Client: Which surface of the target does this antibody cover?

Consultant: The target is an SCP2 domain-containing protein from Mycobacteriales. The Fv covers a patch of helices with adjoining strands and loops, where hydrophobic side chains lie among charged ones. All structures and binding outcomes here are computed, so experiments might show something different.

Client: Here is the target: MTNKLKFFSREWCDAAIEAVNANEAFRAGLKDPLTFTNKMEFGVLGRDGVASHLESKEGKIVSWTPRTFDESELWMVVNGSLETWQTAAAGDVAGEKLLMTGQIKLAKGPVSGAIENAAALNVFLRTWGEIPTDWDV

And the starting Fv: VH: EVQLVQSGAEVKKPGESLKISCKGSGYGVNLGPWGWVRQMPGKGLEWMGMILMLLSDTYYSEKFKVQVTISADKSISTAYLQWSSLKASDTAMYYCARMLGALGNDPEYWGQGTLVTVSS VL: DIVMTQTPLSLSVTPGQPASISCRSSQSLLEMDAPVYFHWYLQKPGQSPQLLIYEGSNRASGVPDRFSGSGSGTDFTLKISRVEAEDVGVYYCMQFLDIKYTFGQGTKVEIK

A model of the two together, with the target as the first chain:
């Protein structure tokens, strides 16, 4: 019997690092994996205490934790509702469509960076669907 | 600053074809859905459909799905609304709008409208 | 399709007095934790529509604080705390659940 991991918990994030780094399609979807080195926030609209911080180096995720970086260090801040994240993780709507229709909000970061890496975003979010997730956060 | 400029007023006869345009300019204009909205004389607003410019995906209201074609040329940031055979009941004001999209606090932008008059 | 029903369809308001417009959807527009898939628009005479309140309660840029939106699920309310002459026009609610958009019938606001 597989227990579900609370969304954005340390245990969930540890599983997500492994799943995303093992998914070769994620790095293939990046515009330039070798220069994809940045810090990002993924947040939940309406739930201020529910967010995680992600560091990538050369297209691989090297850390994923609850909030740890100052805002000035973040390259990009991406927000969505819990239902939006569930929809993306289930693969019911492609991540780039959720972004273009405003269900995923780009609160901080260069627009060109979001557009250039939208295919990787879709793979990234769909890979969350491999993790048994408790969305009641 | 984002701006949407629509093509000019049209006077047509039933049975004629028509293609009207909406040209966008400004930073981030393609980062949200471009919608078409009909307003018949003295009536309210009706959403007809939209296009996601960067993805070339179109979505239609069921009412308008077989009545019009929505398309775009993203190289010139221009969306189109097209009829193959106009009816007198197509007489209306047609607005294009770039609705809220990926940019968090990005406002909506509305074109000035295109008046289409169809009469015999 | 989701049906949006506005009441009243017409208001005549003395300047400086409050106004309230209701909108009911045929289906819940509230997600678990927001956003609410619901906007309010104003179309002033002779002008294109403009976004007034987005995602249920957020004022669009440049909208005075006398405008407020509230509600959840199926019932939504726009309030104008003190109506001014520049507030005349037709107010529309709109839903956008599942990337499908529907306007209400409109509420015409006039100064008496």
């Amino acid at each position: 019997m597989t227990n579900k991991l609370k969304f954005f918990s340390r245990e969930w994030c540890d599983a997500a690092i492994e799943a995303v780094n093992a998914n070769e399609a994620f790095r293939a979807g990046l515009k330039d994996p070798l220069t994809f080195t940045n810090k990002m926030e993924f947040g939940v609209l309406g739930r201020d205490g529910v967010a995680s911080h992600l560091e990538s180096k050369e297209g691989k995720i090297v850390s994923w934790t609850p909030r740890t970086f100052d805002e000035s260090e973040l390259w990009m801040v991406v927000n969505g509702s819990l239902e939006t994240w569930q929809t993306a993780a289930a693969g019911d709507v492609a991540g780039e469509k959720l972004l273009m229709t405003g269900q995923i909000k780009l609160a901080k970061g260069p627009v060109s960076g979001a557009i250039e890496n939208a295919a990787a975003l879709n793979v990234f979010l769909r890979t969350w669907g491999e993790i048994p997730t408790d969305w009641d956060v | 600053e984002v701006q949407l400029v629509q093509s000019g007023a049209e006077v047509k006869k039933p049975g004629e074809s028509l293609k009207i345009s909406c040209k966008g300019s400004g930073y981030g204009v393609n980062l949200g859905p471009w919608g078409w909205v009909r307003q018949m004389p003295g009536k309210g607003l009706e959403w007809m459909g939209m296009i996601l410019m960067l993805l070339s995906d179109t979505y239609y209201s069921e009412k308008f799905k077989v009545q019009v074609t929505i398309s775009a040329d993203k190289s010139i940031s221009t969306a189109y609304l097209q009829w193959s055979s106009l009816k007198a009941s197509d007489t209306a004001m047609y607005y294009c709008a770039r609705m809220l999209g990926a940019l968090g606090n990005d406002p909506e932008y509305w074109g000035q409208g295109t008046l289409v008059t169809v009469s015999s | 399709d989701i049906v949006m029903t506005q009441t009243p369809l017409s208001l005549s308001v003395t300047p400086g007095q409050p106004a309230s417009i209701s909108c009911r959807s045929s289906q819940s527009l509230l997600e678990m934790d927001a956003p609410v898939y619901f906007h309010w628009y104003l179309q002033k005479p002779g002008q294109s529509p403009q976004l007034l309140i987005y995602e249920g309660s957020n004022r669009a840029s440049g909208v005075p604080d006398r405008f407020s939106g509230s509600g959840s699920g199926t019932d939504f309310t726009l309030k104008i705390s003190r109506v001014e002459a520049e507030d005349v026009g037709v107010y529309y609610c709109m839903q956008f659940l599942d990337i499908k958009y529907t306007f209400g019938q409109g509420t015409k606001v006039e100064i008496k």

How do we refer to their residues?

Consultant: H: and L: mark the binder's heavy and light chains, and target residues have no prefix. Numbering is sequential along each chain and follows no antibody scheme. Each mutant is compared with the current lead, initially the starting Fv.

Client: Tell me what L:E31Q does to affinity for the target.

Consultant: Predicted affinity stays about the same. L:E31, in CDR-L1, rests against the target's E83, bringing like charges together. Glutamine keeps the contact without the charge, so that repulsion apparently costs little. The starting Fv remains the current lead.

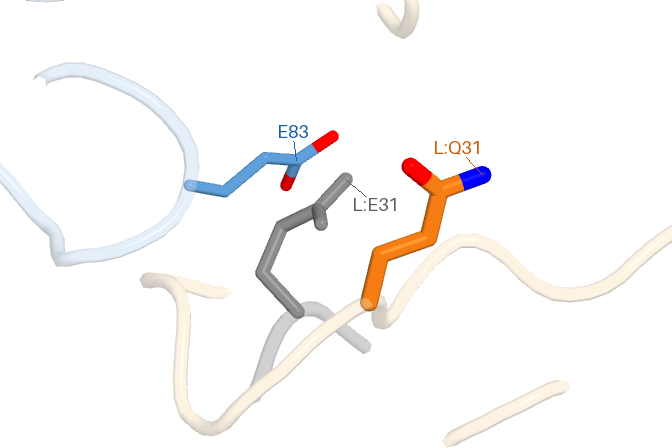
L:E31Q beside target E83, with the old side chain gray, the new one orange and the target's residue blue. In every panel, a dashed line is a polar contact in that particular model; the description keeps to bonds found in a majority of the models.

Client: Would L:P35E make the binder better?

Consultant: Probably not; it looks worse. This CDR-L1 proline lies against the target's L45, and the glutamate mutant cannot be placed reliably. A flexible, charged residue may be a poor replacement for a rigid ring beside leucine. Proline stays.

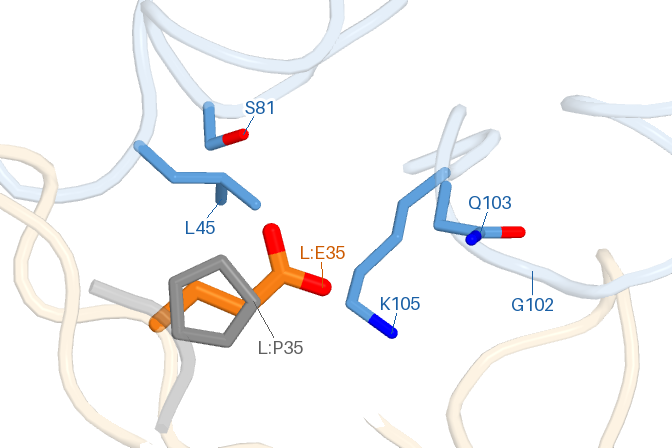
L:P35E with target L45, S81, G102, Q103 and K105.

Client: Could H:G101S weaken the interaction?

Consultant: Yes, it is predicted to, so glycine stays. H:G101, in CDR-H3, grazes the target's L99 through G102 and K105. The serine mutant's binding geometry is uncertain, but there may be too little room for a side chain, or the loop may need glycine's backbone freedom.

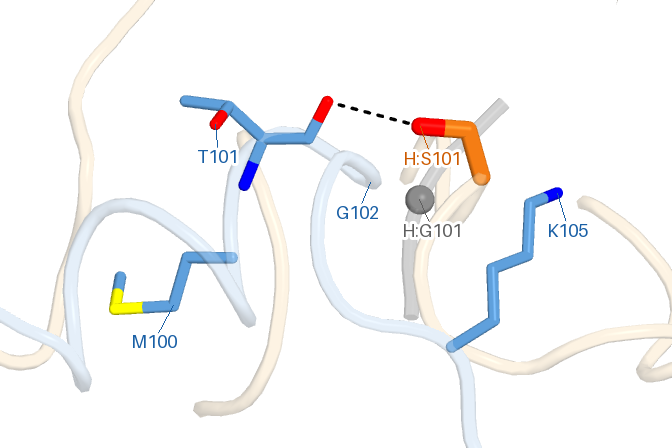
H:G101S with target M100, T101, G102 and K105.

Client: Does H:A102M make the association less stable?

Consultant: No, the modelled association becomes far more stable. This CDR-H3 alanine touches the target's L99 and makes a backbone-to-backbone hydrogen bond with L106. Methionine keeps both and also reaches M100, although H:L31 loses contact with I115. The longer, flexible side chain plausibly fills hydrophobic space that alanine leaves empty. This mutant becomes the current lead.

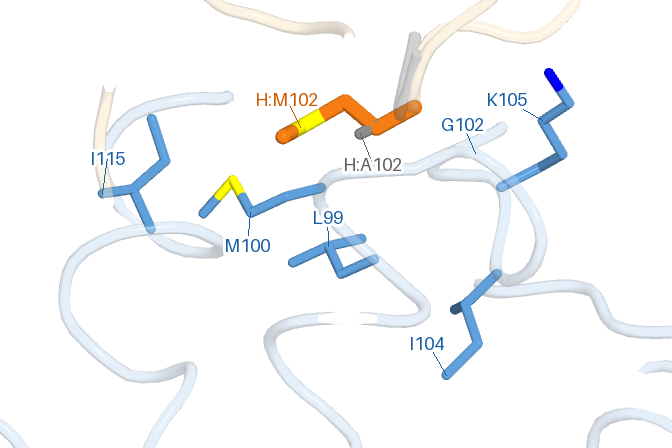
H:A102M with target L99, M100, G102, I104, K105 and I115.

Client: Is H:M102Y neutral as far as binding goes?

Consultant: No, it is predicted to be highly detrimental. Methionine nestles against L99 and M100, whereas tyrosine yields no dependable bound arrangement. Its rigid ring and polar hydroxyl may fit this greasy site poorly. Methionine stays.

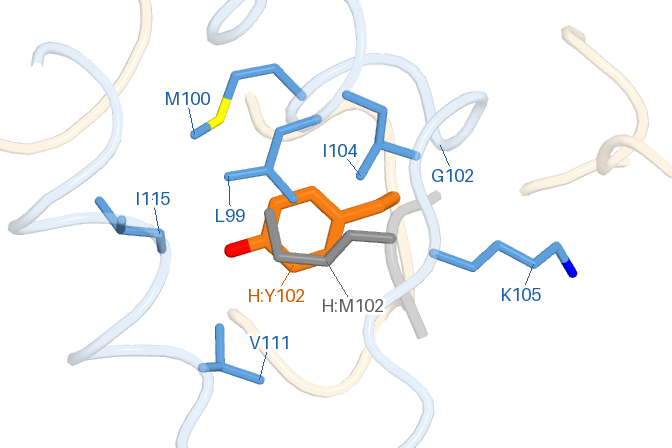
H:M102Y amid target residues including L99, M100, V111 and I115.

Client: With H:M102F, would the binder hold on more firmly?

Consultant: No, less firmly, by prediction. Phenylalanine retains methionine's contacts and adds packing against L106 and V111, while L:D98 is no longer near the like-charged E83. Those changes don't explain the decline. With both aromatics faring worse, I infer that the site prefers a pliable chain, and the current lead keeps methionine.

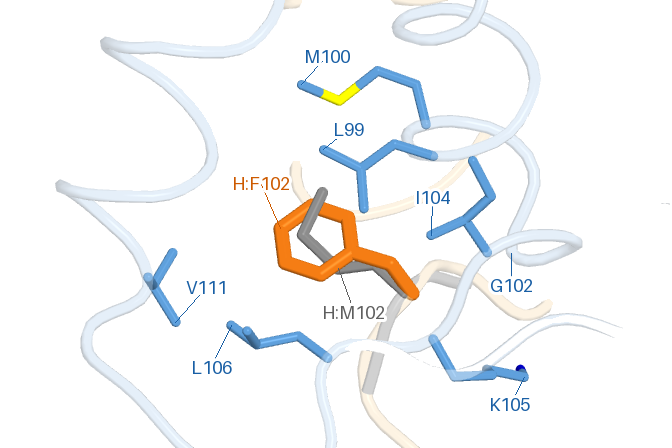
H:M102F amid target residues including L99, M100, L106 and V111.

Client: What does H:P33E do to affinity?

Consultant: It sharply lowers predicted affinity, so proline stays. H:P33, in CDR-H1, sits against the target's T101, and the mutant has no trustworthy placement. Glutamate may sacrifice both a compact fit and the loop shape that proline supports.

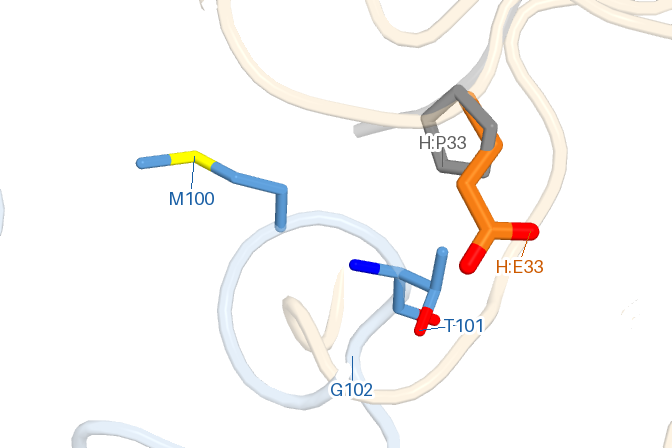
H:P33E laid onto the earlier design's pose, with target M100, T101 and G102.

Client: Would L:D33Y improve the binder?

Consultant: Probably not; it looks unchanged. In CDR-L1, aspartate forms a salt bridge with the target's R47. Tyrosine leans on L82 and E83 instead, and the bridge from L:E55 to K105 also disappears. New packing may offset the lost charge pairs. The current lead keeps aspartate.

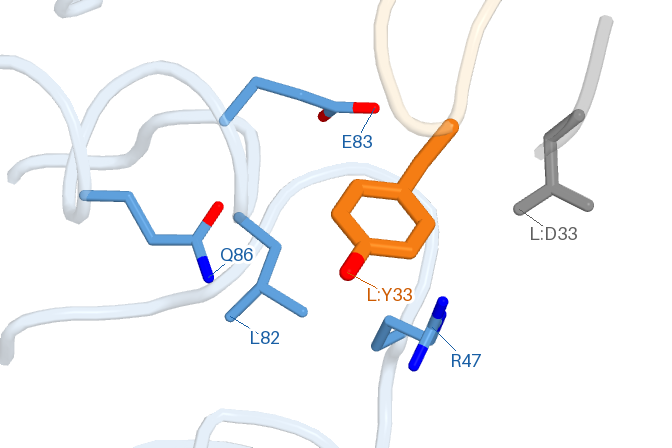
L:D33Y with the old binder laid onto the new pose, showing target R47, L82, E83 and Q86.

Client: Could H:E108D weaken the interaction?

Consultant: Yes, weaker binding is expected, so glutamate stays. Neither residue at this CDR-H3 position touches the target consistently, but the mutant loses the backbone hydrogen bond from H:G101 to K105. Shortening the side chain may act indirectly, by shifting the loop.

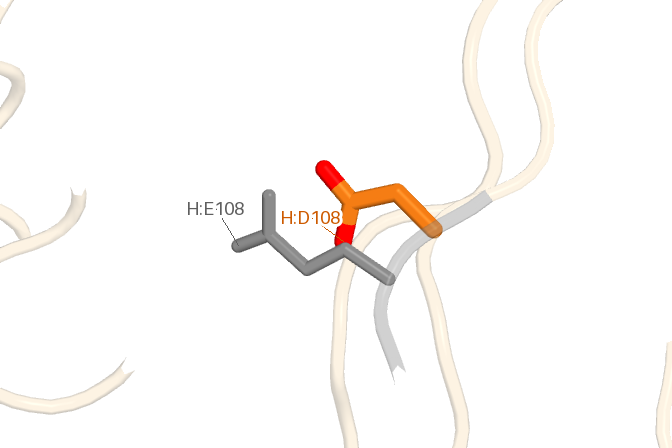
H:E108D, with no target residue near enough to be drawn.

Client: Does H:G104E destabilize the association?

Consultant: No, the computed association becomes more stable. This CDR-H3 glycine only brushes K105, while glutamate lies against both K105 and A107 on a target strand. The added packing, perhaps helped by lysine's positive charge, seems to outweigh losing the salt bridge between L:E55 and K105. H:G104E joins H:A102M in the current lead.

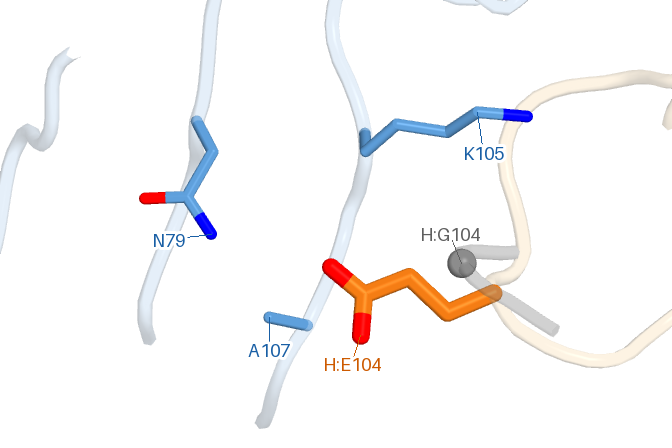
H:G104E with target N79, K105 and A107.

Client: Is L:Y37F a neutral substitution?

Consultant: Yes, it is predicted to be neutral. The CDR-L1 tyrosine lightly touches the target's S81, E83, T84 and Q103, and phenylalanine settles against Q103. The hydroxyl seems to bring little net benefit, though the current lead keeps it.

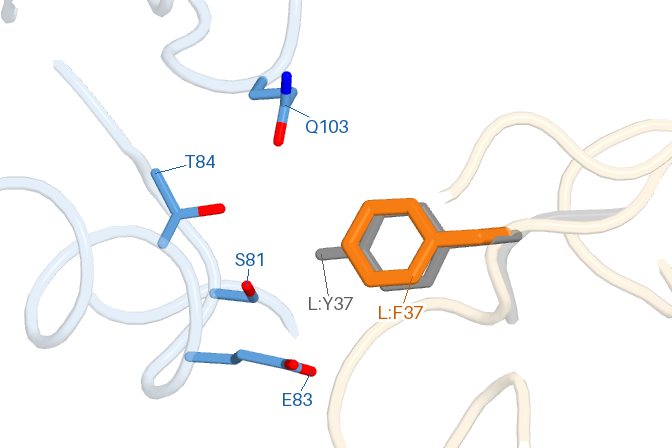
L:Y37F with target S81, E83, T84 and Q103.

Client: With L:I99F, would the binder grip more firmly?

Consultant: Yes, a firmer grip is predicted. In CDR-L3, isoleucine packs only against T101. Phenylalanine spans V93, K97 and T101, and H:M102 gains packing against L106. The broad ring probably covers more nonpolar surface, including lysine's hydrocarbon stem. This substitution is carried forward.

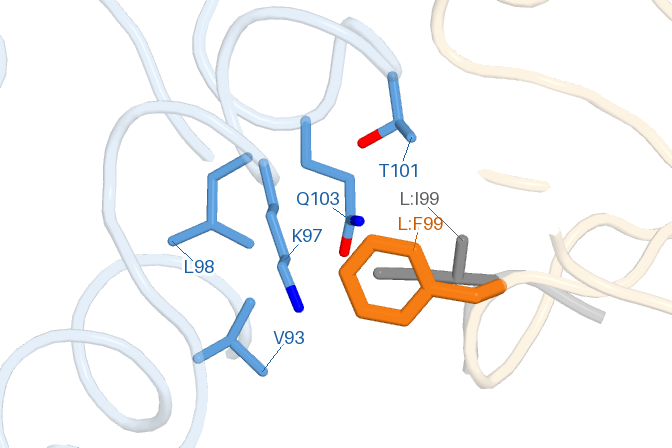
L:I99F with target V93, K97, L98, T101 and Q103.

Client: Tell me how H:P33H affects affinity.

Consultant: Predicted affinity falls steeply. Histidine keeps proline's contact with T101 and adds a hydrogen bond to the backbone of M100, while H:L52 shifts from T101 to K97. Since glutamate also fares badly here, proline's compact shape or backbone constraint probably matters more than an extra bond. Proline stays.

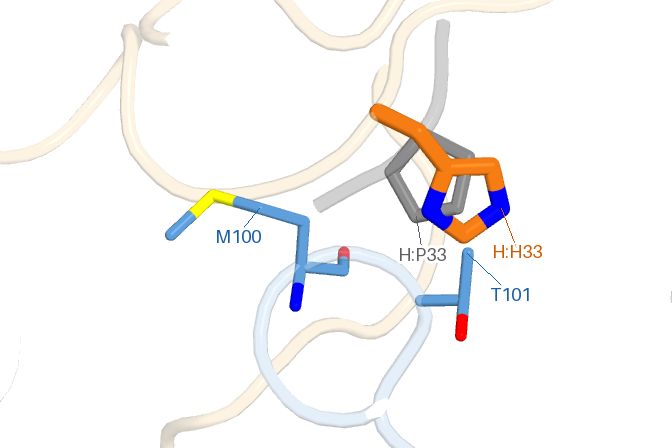
H:P33H with target M100 and T101.

Client: Would L:F99L make the binder better?

Consultant: Probably not; it looks worse. Leucine keeps T101 but gives up V93 and K97, much like the original isoleucine. Hydrophobicity alone seems insufficient without the ring's reach, and phenylalanine stays.

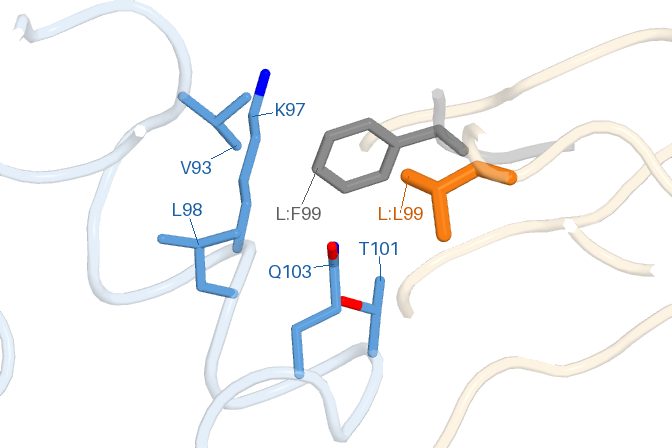
L:F99L with target V93, K97, L98, T101 and Q103.

Client: Could H:G32E weaken the interaction?

Consultant: Yes, it is expected to weaken it greatly. This CDR-H1 glycine skims M100. Glutamate presses against that residue, but L:D33 loses its salt bridge with R47 and L:F99 its contact with K97. A bulkier, charged group beside methionine may nudge the whole Fv out of position. Glycine stays.

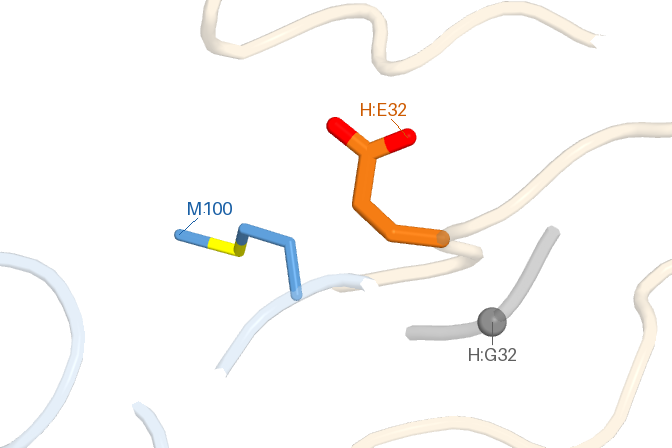
H:G32E with target M100.

Client: Which design ranks highest overall?

Consultant: The one carrying H:A102M+H:G104E+L:I99F, which is predicted to bind far better than the start and has a confidently modelled interface.

Its sequence is: VH: EVQLVQSGAEVKKPGESLKISCKGSGYGVNLGPWGWVRQMPGKGLEWMGMILMLLSDTYYSEKFKVQVTISADKSISTAYLQWSSLKASDTAMYYCARMLGMLENDPEYWGQGTLVTVSS VL: DIVMTQTPLSLSVTPGQPASISCRSSQSLLEMDAPVYFHWYLQKPGQSPQLLIYEGSNRASGVPDRFSGSGSGTDFTLKISRVEAEDVGVYYCMQFLDFKYTFGQGTKVEIK

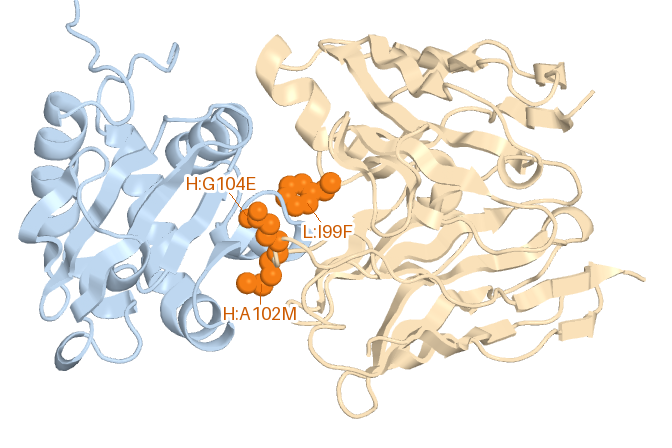
The whole final complex, with the target pale blue, the binder pale orange and the side chains of H:A102M+H:G104E+L:I99F as orange spheres.

Client: So what does this target want from a binder?

Consultant: The predictions favor a flexible hydrophobic side chain, H:M102, against L99 and L106, with its backbone bonded to L106. They also favor glutamate at H:104 along the strand at A107, and an aromatic ring at L:99 across V93, K97 and T101. Around these, H:L31 and H:L103 cover V111, the CDR-H2 leucines cover the helix from E96 to T101, and H:D57 pairs with K97, although no mutant tests those residues.

The predictions disfavor aromatics at H:102, the smaller aliphatics at L:99 and a shorter acid at H:108. They favor keeping H:G32, H:G101, H:P33 and L:P35, probably for close fit and loop shape, while L:31, L:33 and L:37 tolerate the substitutions tried. Avoid judging a substitution by added contacts alone, since several mutants gain them and still rank lower.